The target was a bacterial flavin-dependent thymidylate synthase.

Target sequence: MLKVTLLASTPDATAVVATAAHRCVSLDDAEHYLLDTDPLKQAAVVRRAVGMGHTSVLEHASFTFDISGVSRSLSHQLVRFRIASFSQLSQRYVTGPFGYVTPPSIENDNGFHELYIDLMERIEQVYQTGIDKGIPAEDARFVLPNATETALIATVNARELHHWFNLRCCTHAQWEIRDMANKILDLVKKREPVLFEIAGPSCVGGTCPEGARGCGLIPK

Starting minibinder: MTRREYMRLQAPEVLEVFAEEVEELGDRVLPAGIEDLRQVLENYIDPDSELARRVREILRKYQ

Here is the predicted structure of the unmutated complex.
Amino acid sequence: MLKVTLLASTPDATAVVATAAHRCVSLDDAEHYLLDTDPLKQAAVVRRAVGMGHTSVLEHASFTFDISGVSRSLSHQLVRFRIASFSQLSQRYVTGPFGYVTPPSIENDNGFHELYIDLMERIEQVYQTGIDKGIPAEDARFVLPNATETALIATVNARELHHWFNLRCCTHAQWEIRDMANKILDLVKKREPVLFEIAGPSCVGGTCPEGARGCGLIPK
Amino acid sequence: MTRREYMRLQAPEVLEVFAEEVEELGDRVLPAGIEDLRQVLENYIDPDSELARRVREILRKYQ
Repeated sequence: MLKVTLLASTPDATAVVATAAHRCVSLDDAEHYLLDTDPLKQAAVVRRAVGMGHTSVLEHASFTFDISGVSRSLSHQLVRFRIASFSQLSQRYVTGPFGYVTPPSIENDNGFHELYIDLMERIEQVYQTGIDKGIPAEDARFVLPNATETALIATVNARELHHWFNLRCCTHAQWEIRDMANKILDLVKKREPVLFEIAGPSCVGGTCPEGARGCGLIPK
Repeated sequence: MTRREYMRLQAPEVLEVFAEEVEELGDRVLPAGIEDLRQVLENYIDPDSELARRVREILRKYQ
């Protein structure tokens, strides 16, 4: 099953981002500002920067996740975000069994679900046979499908996470990456509520980018 | 919500804290900080409010 774990984040991230925002408007020493530990003032400074569109200050907060139980199909979408670092389980070096992801649309169709399971089990048998015969893992992996389960570590700054949520928390995003994005959003909102209180899908701005084809969830 | 809507919701607290920072900084505030303070005041705050009156007084020092 898809699982996201927040492994680490910038200590005192709201304070760090507030300091960055303060630096933009003053000749003050950052050390002197950091010694002012009033969290209400720090929150207001961050809210000012975000509200005025000075979102580059969010880049100073970083978050590291373990993401597991996801498909290779998801991993191909995810690694296209260029402002992030990824370390993924390698099919060149790791020999199965890997497991596989079953989409809800397949799970809910009893006839096709049986065909899907039978195929996935047959693929795992063929893969294991190739490994047992001494076929190199980097070649035997050619039988593995888009559904093959994988895992990765991702490190992403808060500004880029806002971008991920804008794109992937929308109901028009593919179900698997949307589920992952919503899990990440929940984790970071708990950890850093000030940094992420405006975060969410693009329709959070009050207009669905899909227009008349929208899901209807945007409040008027 | 949009950044504009967000600023409208947050603007009184944002302006209060920012104005206090500007007063405390005095000569150490950069021109960009003064302009940001003006923009929050002008675009998001009831001009007849006590907060607006106070912030205009602070801004007079940077004319």

All the structures were computed, as was every verdict on whether a change helped, hurt or preserved binding; nothing was measured.

In the V40→I mutant, predicted binding was far stronger than in the starting design. Valine, in the binder's second helix, had rested against the target's M52. Isoleucine kept that contact and also reached the target's R48, so its extra carbon probably filled the space better. The binder's D36 gained a hydrogen bond to the target's H54, too. This mutant became the reference, our running best.

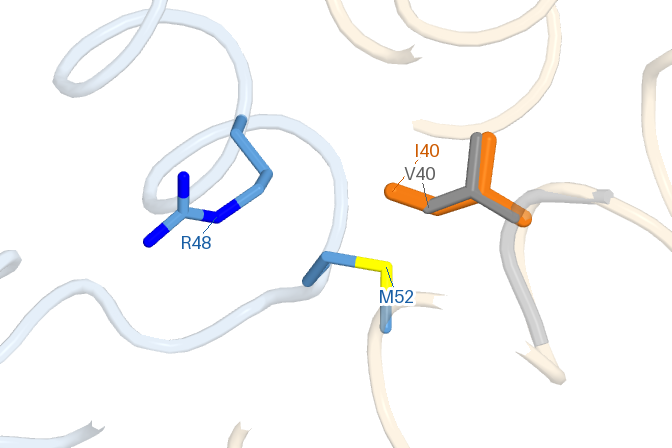
V40→I beside the target's R48 and M52, with the old side chain in gray, the new one in orange and target residues in blue. Throughout, dashed lines are the polar contacts of just the one model drawn; the text goes by what most predictions agree on, which may be fewer bonds.

For V14→A, in the first helix, predicted binding worsened sharply. Valine had lain against the target's R47 and R48, whereas alanine only grazed R48. Arginine has a greasy stalk beneath its charged tip, and alanine was presumably too short to cover it. We kept the valine.

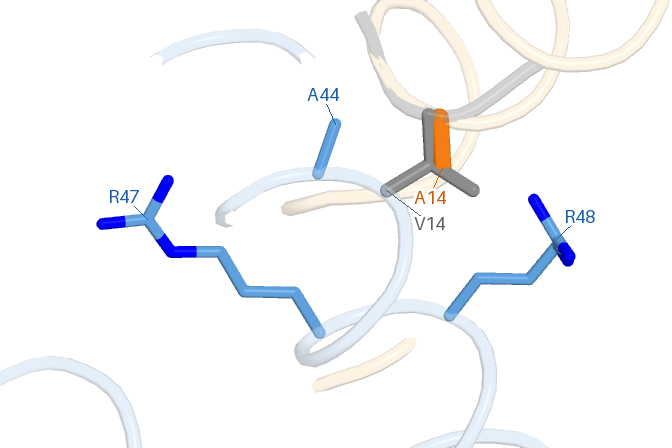
V14→A with the target's A44, R47 and R48.

Together, R3→S and Y6→A seemed to diminish affinity in the model. In the first helix, serine traded arginine's contact with the target's G53 for a hydrogen bond to the V50 backbone. Tyrosine had spanned the target's R47, V50, G51, E197 and I198 and hydrogen-bonded to E197; alanine merely brushed I198. Losing the ring was the likelier cost, though the mutations were not separated. Neither was kept.

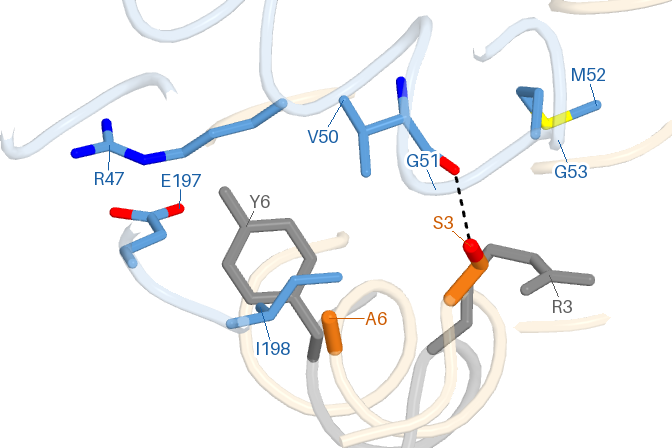
R3→S and Y6→A near the target's R47, V50, G51, G53, E197 and I198.

The first-helix mutation Q10→D in the binder was predicted to weaken binding greatly. You might expect an acid to suit the target's R47, but the shorter aspartate hardly reached it, where glutamine had lain against it. A salt bridge to the target's R48 also shifted from the binder's E21 to D36. Reach apparently mattered more than charge, and the reference stood.

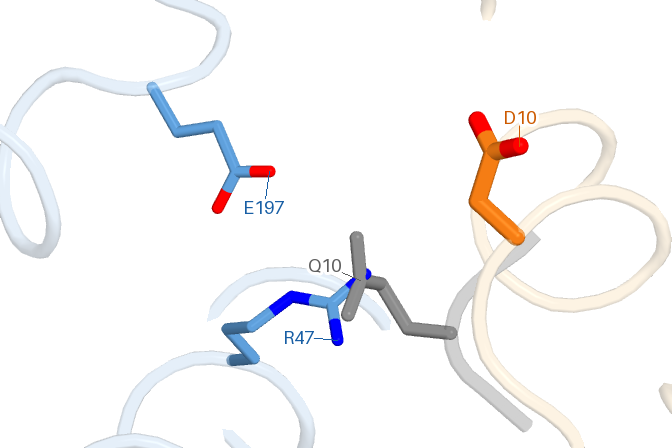
Q10→D with the target's R47 and E197.

When Q10→W and E13→Y were modeled together, the complex was stabilized. Tryptophan lay against the target's R47 and added a hydrogen bond to E197. One turn along the helix, glutamate had scarcely met R47, while tyrosine settled on the target's A44 and hydrogen-bonded to the backbone of L40. Both rings offered broad surfaces and a hydrogen-bond donor, so either could have helped. The pair joined I40 in the reference.

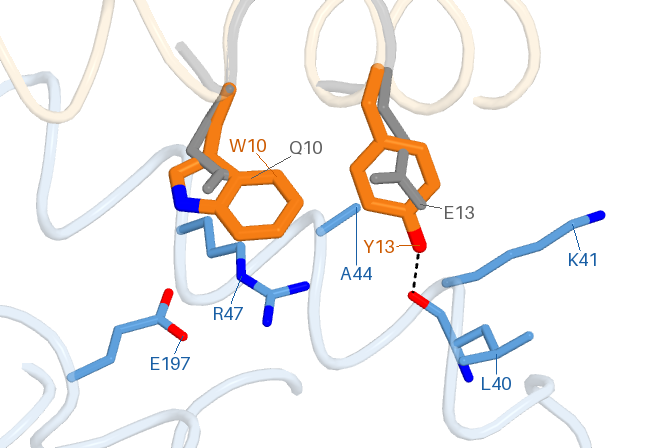
Q10→W and E13→Y with the target's L40, K41, A44, R47 and E197.

In the mutant carrying R3→T and Y6→N, computed binding was much weaker than in the reference. Threonine held on to the target's G51 but not G53, and asparagine gave up tyrosine's broad footprint and its hydrogen bond to the target's E197. Again, small side chains seemed unable to cover this surface, and again we could not divide the blame. R3 and Y6 stayed.

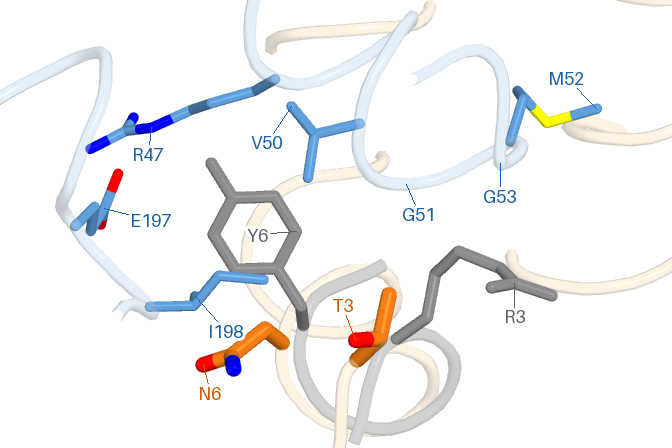
R3→T and Y6→N near the target's R47, V50, G51, G53, E197 and I198.

With F18→M and I40→N, predicted binding fell steeply, and the binder could not be placed with confidence. The original side chains, one from each helix, had both leaned on the target's R48, and I40 also on M52. Swapping a ring for a flexible chain and a hydrophobic residue for a polar one may have undone that packing, but there was no reliable structure to check. We dropped both.

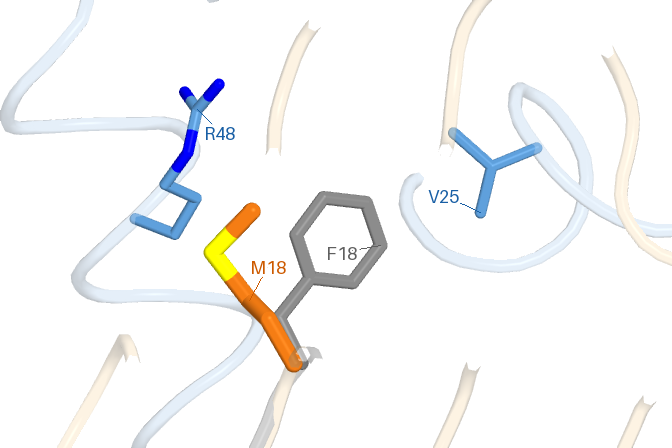
F18→M with the target's V25 and R48.

G33→M, in the second helix, appeared to lower predicted affinity. Methionine did rest on the target's V25, which glycine had hardly approached. But the binder's E20 lost its salt bridge to the target's K41, and I40 slipped off R48. The added bulk may have nudged the binder out of position, so glycine remained.

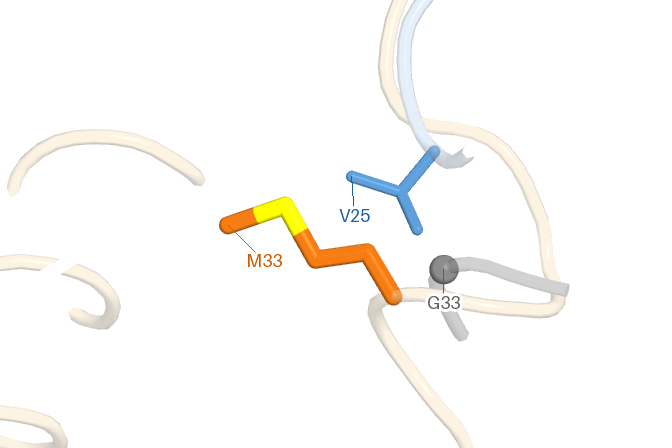
G33→M beside the target's V25.

The second-helix mutation D36→E in the binder strengthened predicted binding. Aspartate had contacted the target's M52 and hydrogen-bonded to H54. Glutamate did both and added a salt bridge to R48, presumably because its extra methylene put the charge within easier reach. E36 was carried into the reference.

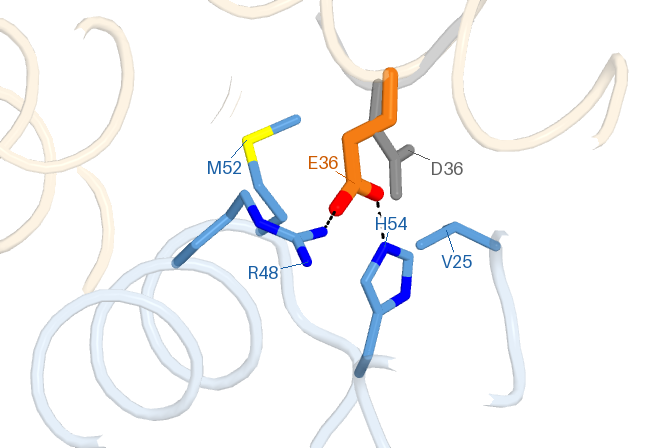
D36→E with the target's V25, R48, M52 and H54.

When Q39→F was modeled, the complex was essentially unaffected. The ring, on the second helix, settled against the target's M52, which glutamine had only skimmed. Aromatic rings generally suit methionine, but the binder's E36 and I40 already touched this one, perhaps leaving little to gain. The reference did not change.

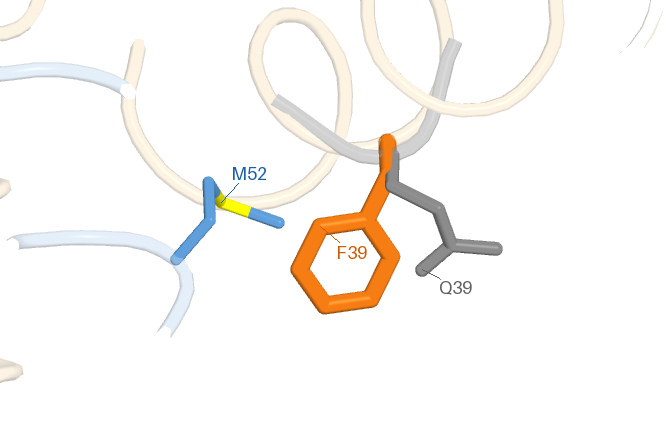
Q39→F beside the target's M52.

In the mutant combining R28→A with Q39→F, predicted binding was about as strong as in the reference. Phenylalanine again met the target's M52. In the loop between the helices, alanine gave up arginine's salt bridge to the target's D28 and its packing on L27, but kept the backbone hydrogen bond to L27. That bond may have been enough here. Neither mutation was adopted.

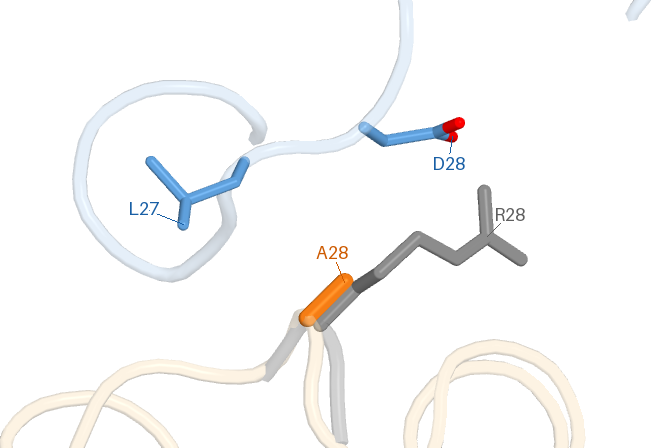
R28→A with the target's L27 and D28.

For R28→A alone, predicted binding worsened dramatically. This time alanine made no lasting contact with the target, even through its backbone, and the binder's E20 lost its salt bridge to the target's K41. F39 may have compensated in the previous mutant, but the contacts did not show how. We kept the arginine.

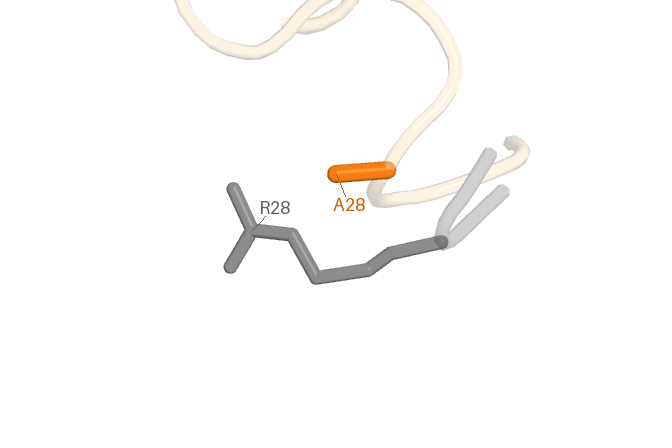
R28→A, with the old binder laid onto the new pose and no target residue close enough to be drawn.

E20→D with E21→A seemed to cut predicted affinity severely, leaving no trustworthy pose. In the binder's first helix, E20 had formed the salt bridge to the target's K41, while E21 only brushed the target's H22, Y33 and V45. Aspartate may have been too short for that bridge, though we could not clear E21→A. Both glutamates stayed.

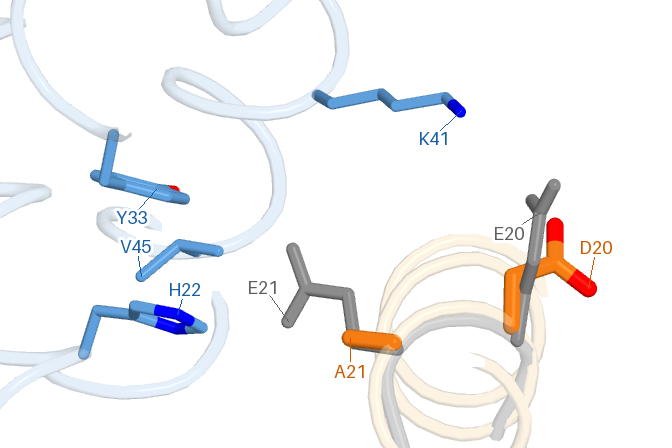
E20→D and E21→A laid onto the reference pose, with the target's H22, Y33, K41 and V45.

The second-helix mutation A32→S in the binder left predicted binding roughly as it was. Alanine had been in faint contact with the target's C24 and V25, and serine added a hydrogen bond to the C24 backbone. Such a bond may do little more than replace one made to water. The reference was retained.

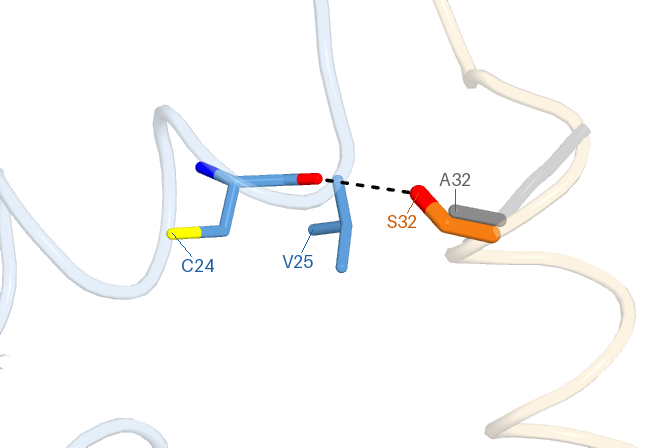
A32→S with the target's C24 and V25.

When the loop mutations R28→Q and V29→L were modeled, the complex was about as stable as before. Glutamine lost the salt bridge to the target's D28 but preserved the backbone bond to L27, and leucine, like valine, scarcely touched the target. This suggested again that the salt bridge could be spared while the loop stayed seated. Neither mutation was carried forward.

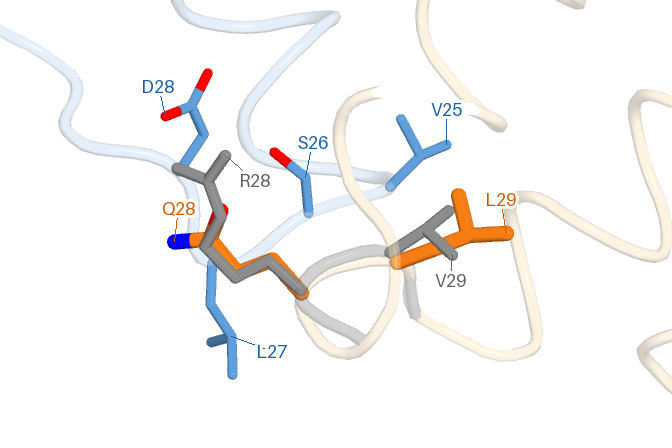
R28→Q and V29→L with the target's V25, S26, L27 and D28.

In the mutant with E20→N and R28→V, predicted binding was far weaker than in the reference, and no dependable pose emerged. The mutations removed the binder's charges facing the target's K41 and D28. Losing both salt bridges at once was a plausible cause, although their separate roles remained unknown. The reference stood.

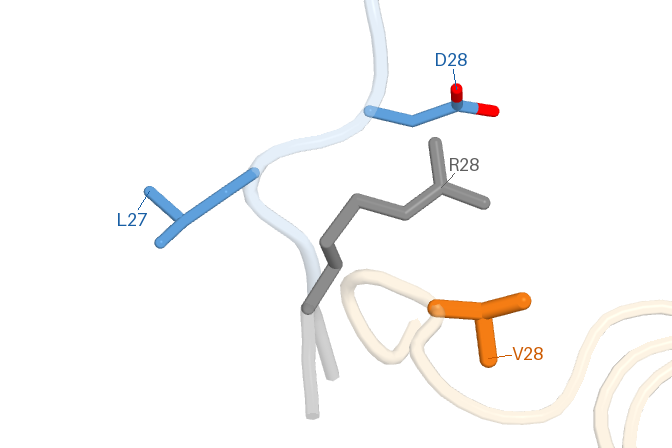
R28→V laid onto the reference pose, with the target's L27 and D28.

The best design overall therefore carried Q10→W, E13→Y, D36→E and V40→I. Its interface was confidently modeled, and it was predicted to bind far better than the starting design.

Final sequence: MTRREYMRLWAPYVLEVFAEEVEELGDRVLPAGIEELRQILENYIDPDSELARRVREILRKYQ

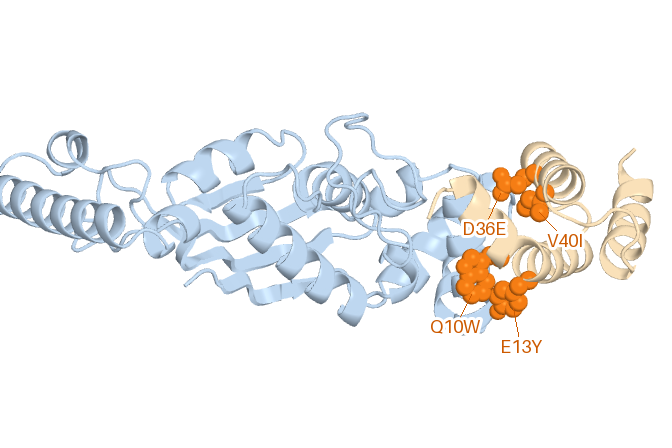
The whole final complex, with the target in pale blue, the binder in pale orange and the side chains that differ from the start as orange spheres.

So what did this target want? The predictions favored broad coverage of its helix bearing A44, R47, R48 and M52. On the binder, that meant hydrogen-bonding aromatics at positions 6, 10 and 13, alongside R3, and hydrophobic side chains such as V14, F18 and I40. Of these, only positions 14 and 40 had their preferred residue singled out by a lone mutation.

Around that packing, the predictions favored glutamate at 36 for the target's R48 and H54, and probably at 20 for K41. They also favored a seated loop, with binder residues 28 and 30 making backbone hydrogen bonds to the target's L27 and V25. Arginine was the safest choice at 28, though replaceable in some combinations.

The changes to avoid, by these predictions, were shortening the side chains along the first helix's binding face, putting methionine at 33 and, more tentatively, making position 40 polar. New contacts at 32 and 39 brought no predicted gain on their own.